Mutating a nanobody against GlnB-like protein 2

The surface this nanobody covers is made mostly of helices and neighbouring loops, where hydrophobic side chains lie among charged ones. It belongs to nitrogen fixation nifHD region GlnB-like protein 2 from Methanobacterium ivanovii.

Target sequence: MKEIIAIIRPNKINRTKEVLDALGFSSMTANAVFGRGRQKAIVGEVTFAIQNKDLREEEGSMRYIPKRMISLVVPDEDASLVVESIMKVNKTGQIGDGKIFVCPIEDAVRVRTKESGEDAIL

Starting nanobody: EVQLVESGGGLVQPGRSLTLSCAASGFTISNYVLGWYRQAPGKQRELVAAIVDKVIIYADSVKGRFTISRDNAKNSIYLQMNSLRPEDTALYYCAALSRANIFKRYWGQGTQVTVSS

The two are predicted to dock like this:
Amino acid sequence: MKEIIAIIRPNKINRTKEVLDALGFSSMTANAVFGRGRQKAIVGEVTFAIQNKDLREEEGSMRYIPKRMISLVVPDEDASLVVESIMKVNKTGQIGDGKIFVCPIEDAVRVRTKESGEDAIL
Amino acid sequence: EVQLVESGGGLVQPGRSLTLSCAASGFTISNYVLGWYRQAPGKQRELVAAIVDKVIIYADSVKGRFTISRDNAKNSIYLQMNSLRPEDTALYYCAALSRANIFKRYWGQGTQVTVSS
Repeated sequence: MKEIIAIIRPNKINRTKEVLDALGFSSMTANAVFGRGRQKAIVGEVTFAIQNKDLREEEGSMRYIPKRMISLVVPDEDASLVVESIMKVNKTGQIGDGKIFVCPIEDAVRVRTKESGEDAIL
Repeated sequence: EVQLVESGGGLVQPGRSLTLSCAASGFTISNYVLGWYRQAPGKQRELVAAIVDKVIIYADSVKGRFTISRDNAKNSIYLQMNSLRPEDTALYYCAALSRANIFKRYWGQGTQVTVSS
């Protein structure tokens, strides 16, 4: 099994979900995140951490860029299909198109039933 | 008893065209994610193209040169391959993915495509 993690533009999230749903990949997690420059930062709780301080643009524009993170677990054979599908929706050729991580998953366990492996994902 | 049978492979010169066909039996293709995959010697099997409903996906390496299509009346899937390159040399597989169970996939036996002078 592979975990596919995509960090993409907020305005592309709905179309990305539609394409993945059409392919049968409906079980996914999506979060709002912020990215910084050339370094990715997963800062889902950043907003409540910042709220009590001045946000100053010390050296120019703000360096946080809003993004959406999608995570889904797929069979190994489908990783290329999922990656190409996300690419189709999200590629513009410009800086900020995002990144896709393809991560091996050793095991999955459903908390309610203790089902493991593929049965935990279905 | 699901079967997928590929045909239309062969030896062709660079720059030429070839059409692959995949005849499906034992199921109706309209309910599946249908695809073409290829495996070159020493490489992993990779997506070439996929189709489900109105969604069509191409690998970047074939975009603009290859066209996937289907004919529901003939229960068949096609891959039109234009402007073939030596890098397209591979064993080409037809596949059907169940949308209800993403771990259930059917494969054909494959058809060889060789692009060589």

All structures here are predicted, and every verdict on binding is computed from them rather than measured. Residues are numbered sequentially along each chain, not by an antibody scheme. Each round mutates the parent, the best design so far, and is compared with it.

Binder I102, in CDR3, rests against target F25 and P75. Consider I102->R. Does it raise, lower, or preserve binding?

Prediction: Preserves it, and the parent stays. Arginine keeps F25, reaches target L122, hydrogen-bonds to the L23 backbone and forms a salt bridge with D78. These gains may be offset by lost contact with target P75 and, elsewhere, L81.

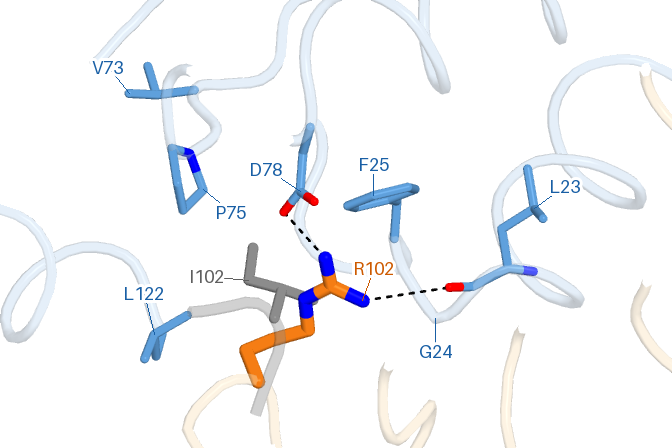
I102->R near target L23, F25 and D78, with the old side chain gray, the new one orange and target residues blue. In every panel, a dashed line is a polar contact in that particular model; the discussion ignores those that don't recur across predictions.

Binder V52, in CDR2, touches target A22 and L23. What's the effect of V52->T on binding?

Prediction: Neutral, so it is not kept. Threonine only grazes those residues, while binder V55 picks up A22, perhaps compensating.

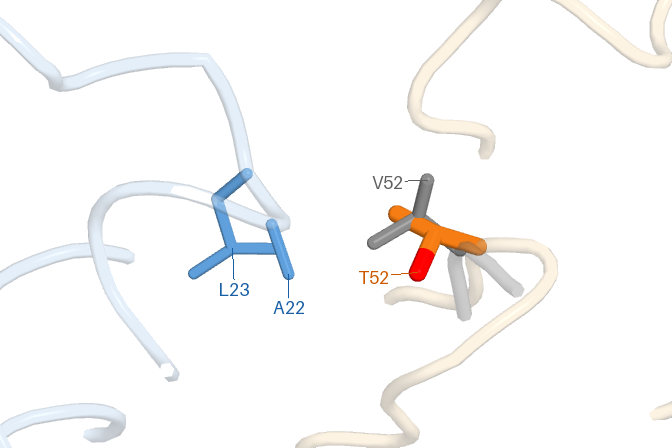
V52->T beside target A22 and L23.

Binder N101, in CDR3, lies against target L122. Can you indicate whether N101->I raises, lowers, or preserves binding?

Prediction: Lowers it. Isoleucine finds no lasting contact, although binder I102 takes over L122. Asparagine may support a loop shape that a branched side chain disturbs.

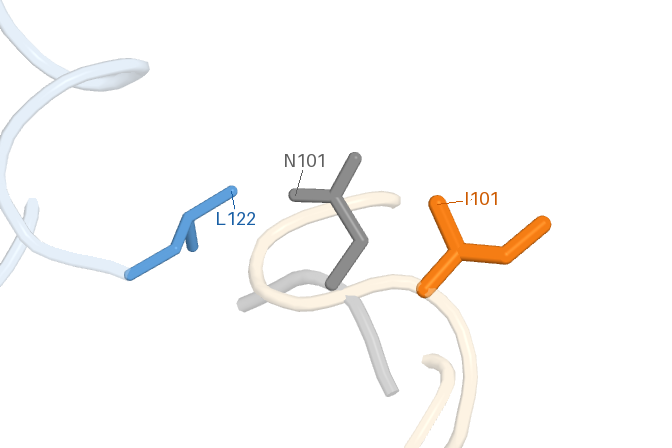
N101->I beside target L122.

Binder K104, in CDR3, has no stable contact with the target. Does the K104->L variant weaken or strengthen the association?

Prediction: Does neither, and the parent stays. Leucine also remains clear of the target, which probably explains the indifference. Elsewhere, binder R105 and W107 gain polar contacts with target E77, while binder L47 loses its backbone hydrogen bond to S80.

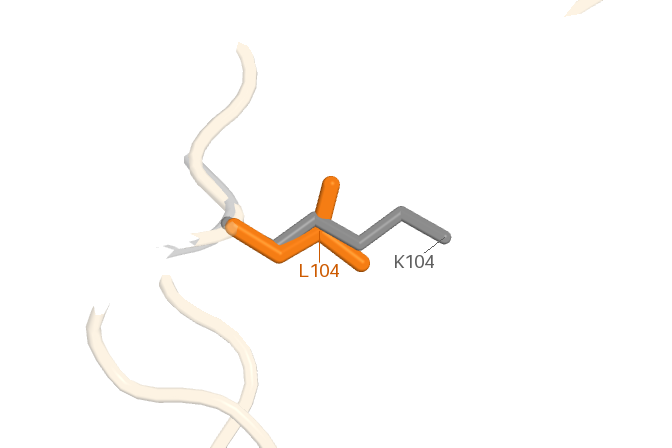
K104->L, with no target residue near enough to draw.

Binder F103, in CDR3, nestles among target M1, P75, E118, I121 and L122. Consider F103->Y. Does it raise, lower, or preserve binding?

Prediction: Preserves it, and phenylalanine stays. Tyrosine keeps all those neighbours except M1, suggesting that the ring does the work and the hydroxyl adds little.

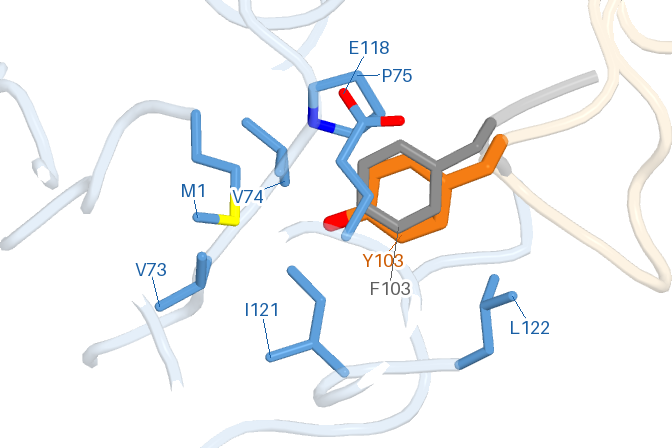
F103->Y among target M1, P75, E118, I121 and L122.

At that same site around target P75 and I121, what's the effect of F103->W on binding?

Prediction: Neutral, with no change of parent. Tryptophan keeps phenylalanine's partners and adds target V73 and V74, while binder N101 loses L122. The site seems to accept a larger aromatic ring without rewarding it.

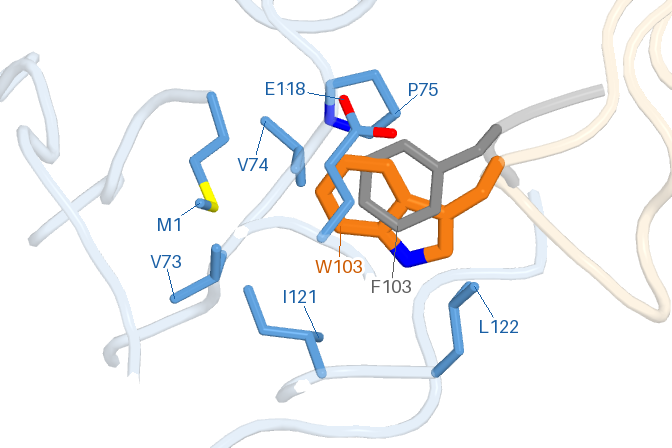
F103->W among target M1, V73, V74, P75 and I121.

In CDR3, binder R99 hydrogen-bonds to the backbone of target A22, and binder I102 touches F25 and P75. Would R99->Y/I102->F raise, lower, or preserve binding?

Prediction: Lowers it sharply. The complex cannot be modelled reliably, so there are no new contacts to read. Losing arginine's hydrogen bond is a plausible cause, but this round cannot separate the mutations.

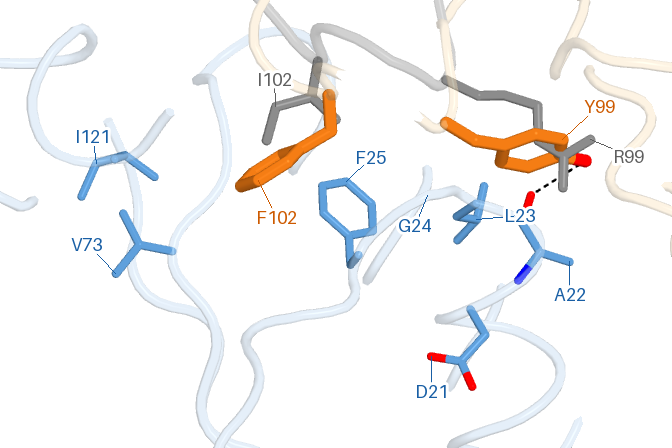
R99->Y/I102->F with target D21, A22, L23 and F25.

Binder K54, in CDR2, makes no persistent target contact. Does the K54->Q variant weaken or strengthen the association?

Prediction: Does neither, and lysine stays. Glutamine finds no partner either, so the charge here appears to matter little in this parent.

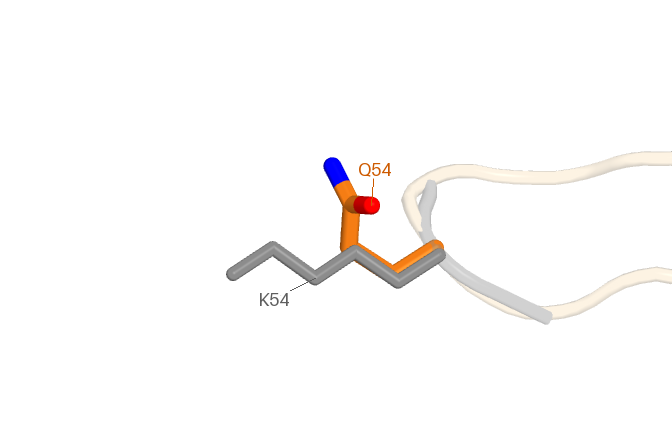
K54->Q, with no target residue close enough to show.

Binder R105, late in CDR3, forms a salt bridge with target D78. Consider R105->H. Does it raise, lower, or preserve binding?

Prediction: Raises it, and this variant becomes the parent. Histidine hydrogen-bonds to target D78 and fits against P75, E77 and D78. A compact polar ring may suit this acidic spot better than a long flexible chain because it combines close packing with a hydrogen bond.

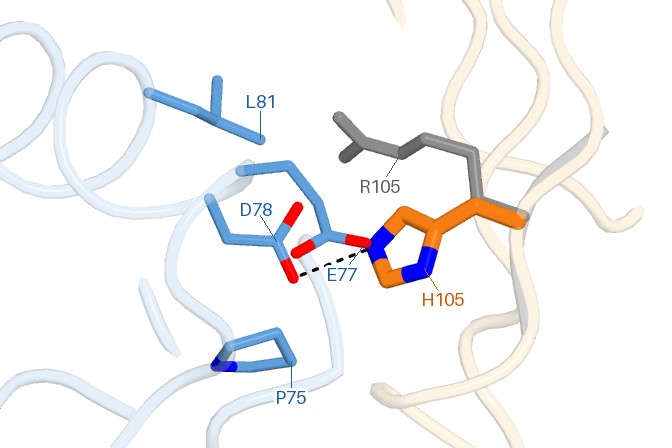
R105->H beside target P75, E77 and D78.

Binder L97, in CDR3, just brushes target D78 and L81, while binder H105 sits against P75, E77 and D78. What's the effect of L97->Q/H105->R on binding?

Prediction: Negative. Glutamine hydrogen-bonds to target D78, and arginine forms salt bridges with E77 and D78 but leaves P75. Undoing the previous round's gain probably contributes, and the added polar contacts do not appear to make up for it.

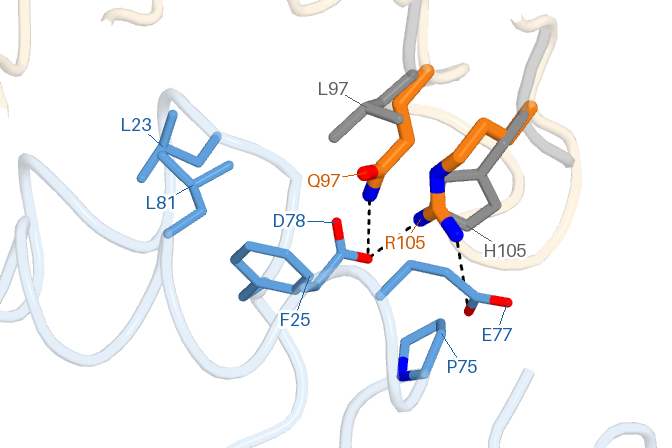
L97->Q/H105->R near target P75, E77, D78 and L81.

Binder I102 still contacts target F25 and P75. Can you say whether I102->V raises, lowers, or preserves binding?

Prediction: Lowers it. Valine keeps both partners and adds target G24, so the contacts alone do not explain the drop. The shorter side chain may fill the space less well than isoleucine or arginine.

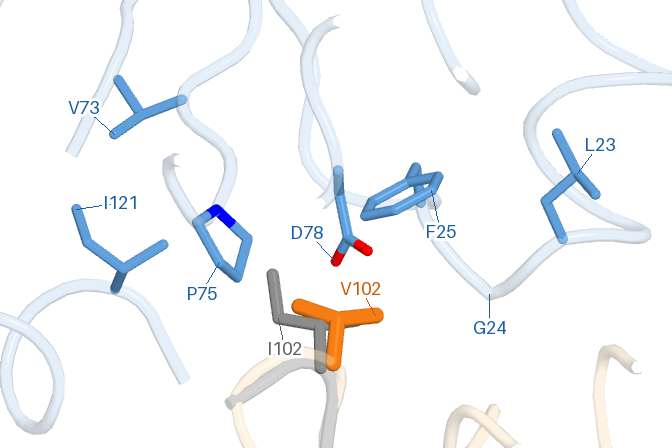
I102->V beside target G24, F25 and P75.

Binder V33, in CDR1, leans on target L23, and binder A59, in CDR2, skims E84. Does the V33->Y/A59->K variant weaken or strengthen the association?

Prediction: Weakens it greatly. No trustworthy arrangement of the two proteins emerges. Both mutations add bulk at the interface, so crowding is possible, but neither can be singled out.

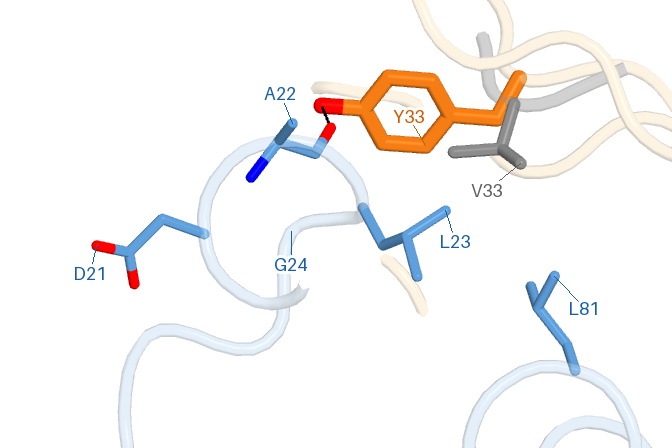
V33->Y near target A22, L23, G24 and L81.

Consider I102->P, which replaces the binder isoleucine lying against target F25 and P75. Does it raise, lower, or preserve binding?

Prediction: Lowers it. Proline touches target F25 and L122 but not P75, and binder N101 and F103 lose L122 and M1 respectively. Like valine, proline may be too short, and its constrained backbone may also shift the loop.

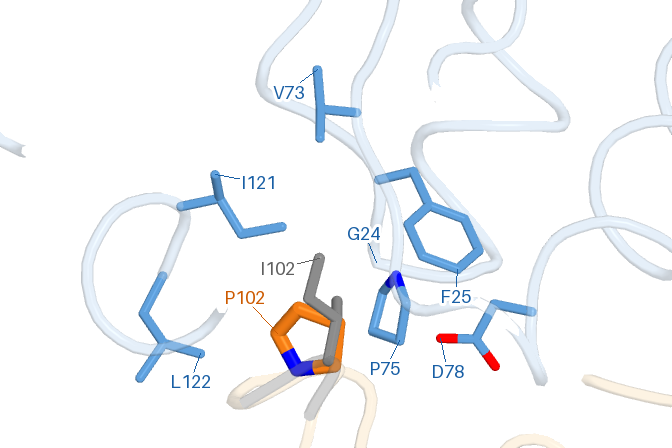
I102->P near target F25, P75 and L122.

Binder R99 bonds to the backbone of target A22, and binder H105 meets P75, E77 and D78. What's the effect of R99->L/H105->R on binding?

Prediction: Strongly negative. The model gives no dependable placement for the binder. Because H105->R restores the original residue, this is the starting design with only R99->L, which points to position 99. Leucine's side chain cannot donate a hydrogen bond, and the earlier tyrosine may have lacked arginine's geometry or charge.

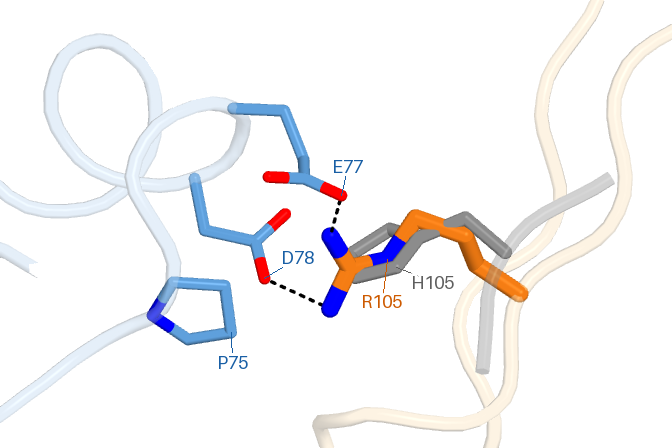
H105->R beside target P75, E77 and D78.

Binder V52 contacts target A22, while binder L97 lies at the fringe of D78 and L81. Does V52->T/L97->Q raise, lower, or preserve binding?

Prediction: Raises it slightly, and both mutations pass into the parent. Threonine only brushes target A22 and L23, as glutamine does L23, F25 and D78. The benefit may be indirect, since binder K54 now meets A22 and binder V55 meets A22 and L23. Neither mutation is tried alone on this parent, so the credit stays with the pair.

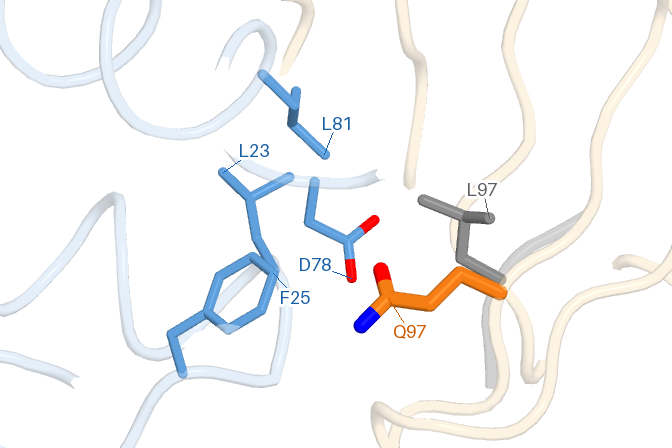
L97->Q near target L23, F25, D78 and L81.

Binder Q97 has only glancing contact with target L23, F25 and D78. Does the Q97->R variant weaken or strengthen the association?

Prediction: Strengthens it, making this the new parent. Arginine lies along target F25 and D78, forms a salt bridge with D78 and hydrogen-bonds to the L23 backbone. Binder R99 also gains a hydrogen bond to the backbone of target D21. A long stem with a charged tip seems well matched to an aromatic ring flanked by an acid and accessible backbone.

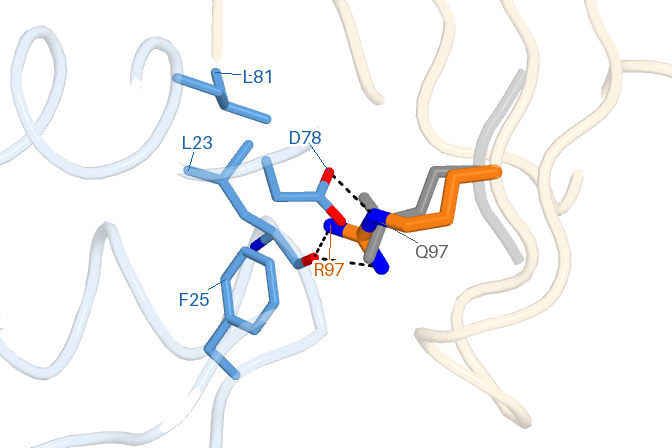
Q97->R among target L23, F25 and D78.

Binder V33 touches target L23, and binder I102 touches F25 and P75. Consider V33->Y/I102->L. Does it raise, lower, or preserve binding?

Prediction: Preserves it, and the parent stays. Tyrosine covers target L23 and G24, while leucine keeps P75 but loses F25, so gains and losses may cancel. Tyrosine can fit in this setting, which casts suspicion on A59->K in the earlier pairing without proving it responsible.

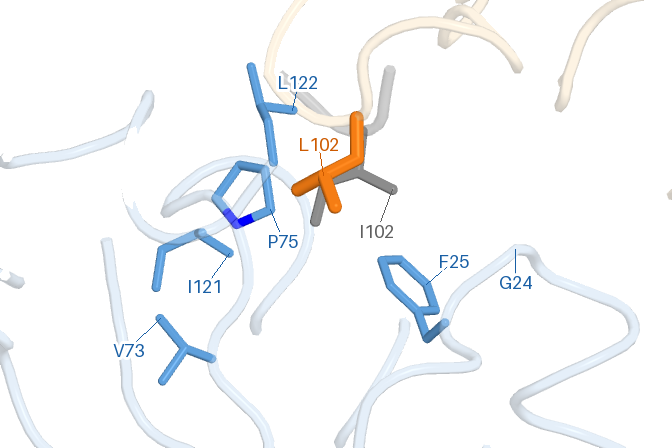
I102->L near target F25, V73 and P75.

Binder I102 meets target F25 and P75, next to binder F103 among M1, P75, E118, I121 and L122. What's the effect of I102->F/F103->V on binding?

Prediction: Slightly negative. The new phenylalanine adds target I121 and L122, while valine gives up M1 and binder R99 loses its bond to D21. The ring at 102 may partly replace the one removed from 103, though their separate effects are unknown.

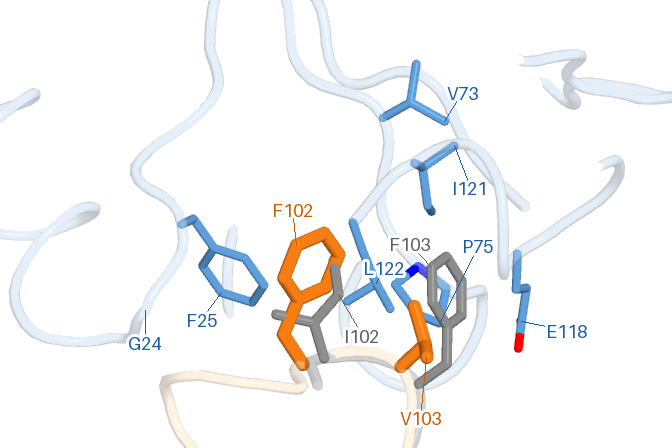
I102->F/F103->V among target F25, P75, E118, I121 and L122.

The best design overall carries V52->T/L97->R/R105->H, with position 97 reached by way of glutamine. Its interface is modelled with confidence, and it is predicted to bind far better than the starting nanobody.

Final sequence: EVQLVESGGGLVQPGRSLTLSCAASGFTISNYVLGWYRQAPGKQRELVAAITDKVIIYADSVKGRFTISRDNAKNSIYLQMNSLRPEDTALYYCAARSRANIFKHYWGQGTQVTVSS

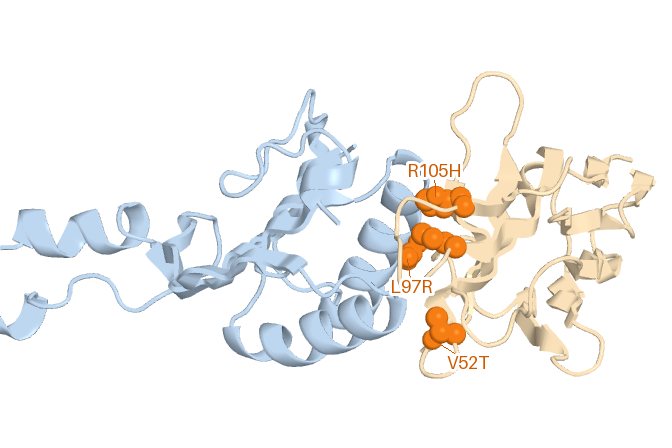
The final complex, with the target pale blue, the binder pale orange and the side chains that differ from the start as orange spheres.

What, then, does this target want from a binder? Around target D78, the predictions favor side chains that pack closely while making polar bonds: arginine at binder 97, spanning L23, F25 and D78, and histidine at binder 105, against P75, E77 and D78. They also favor keeping binder R99 for the backbone of target D21 and A22, and binder N101 beside L122. The hydrophobic patch around target F25, P75 and I121 appears to suit a side chain at least as large as isoleucine at binder 102 and an aromatic ring at 103.

Outside CDR3, binder V33, K54 and V55 cover target A22 and L23 in the final model, with threonine at binder 52 favored only slightly and as part of a pair. Binder L47, I56, I57 and D60 hold the stretch from target S80 to K91, though no round tests them.

The predictions argue against replacing binder R99, putting isoleucine at 101 or valine or proline at 102, returning 105 to arginine, and combining V33->Y with A59->K. They show no benefit from the mutations tried at 54 and 104, and an extra salt bridge or a bigger ring does not by itself ensure better predicted binding.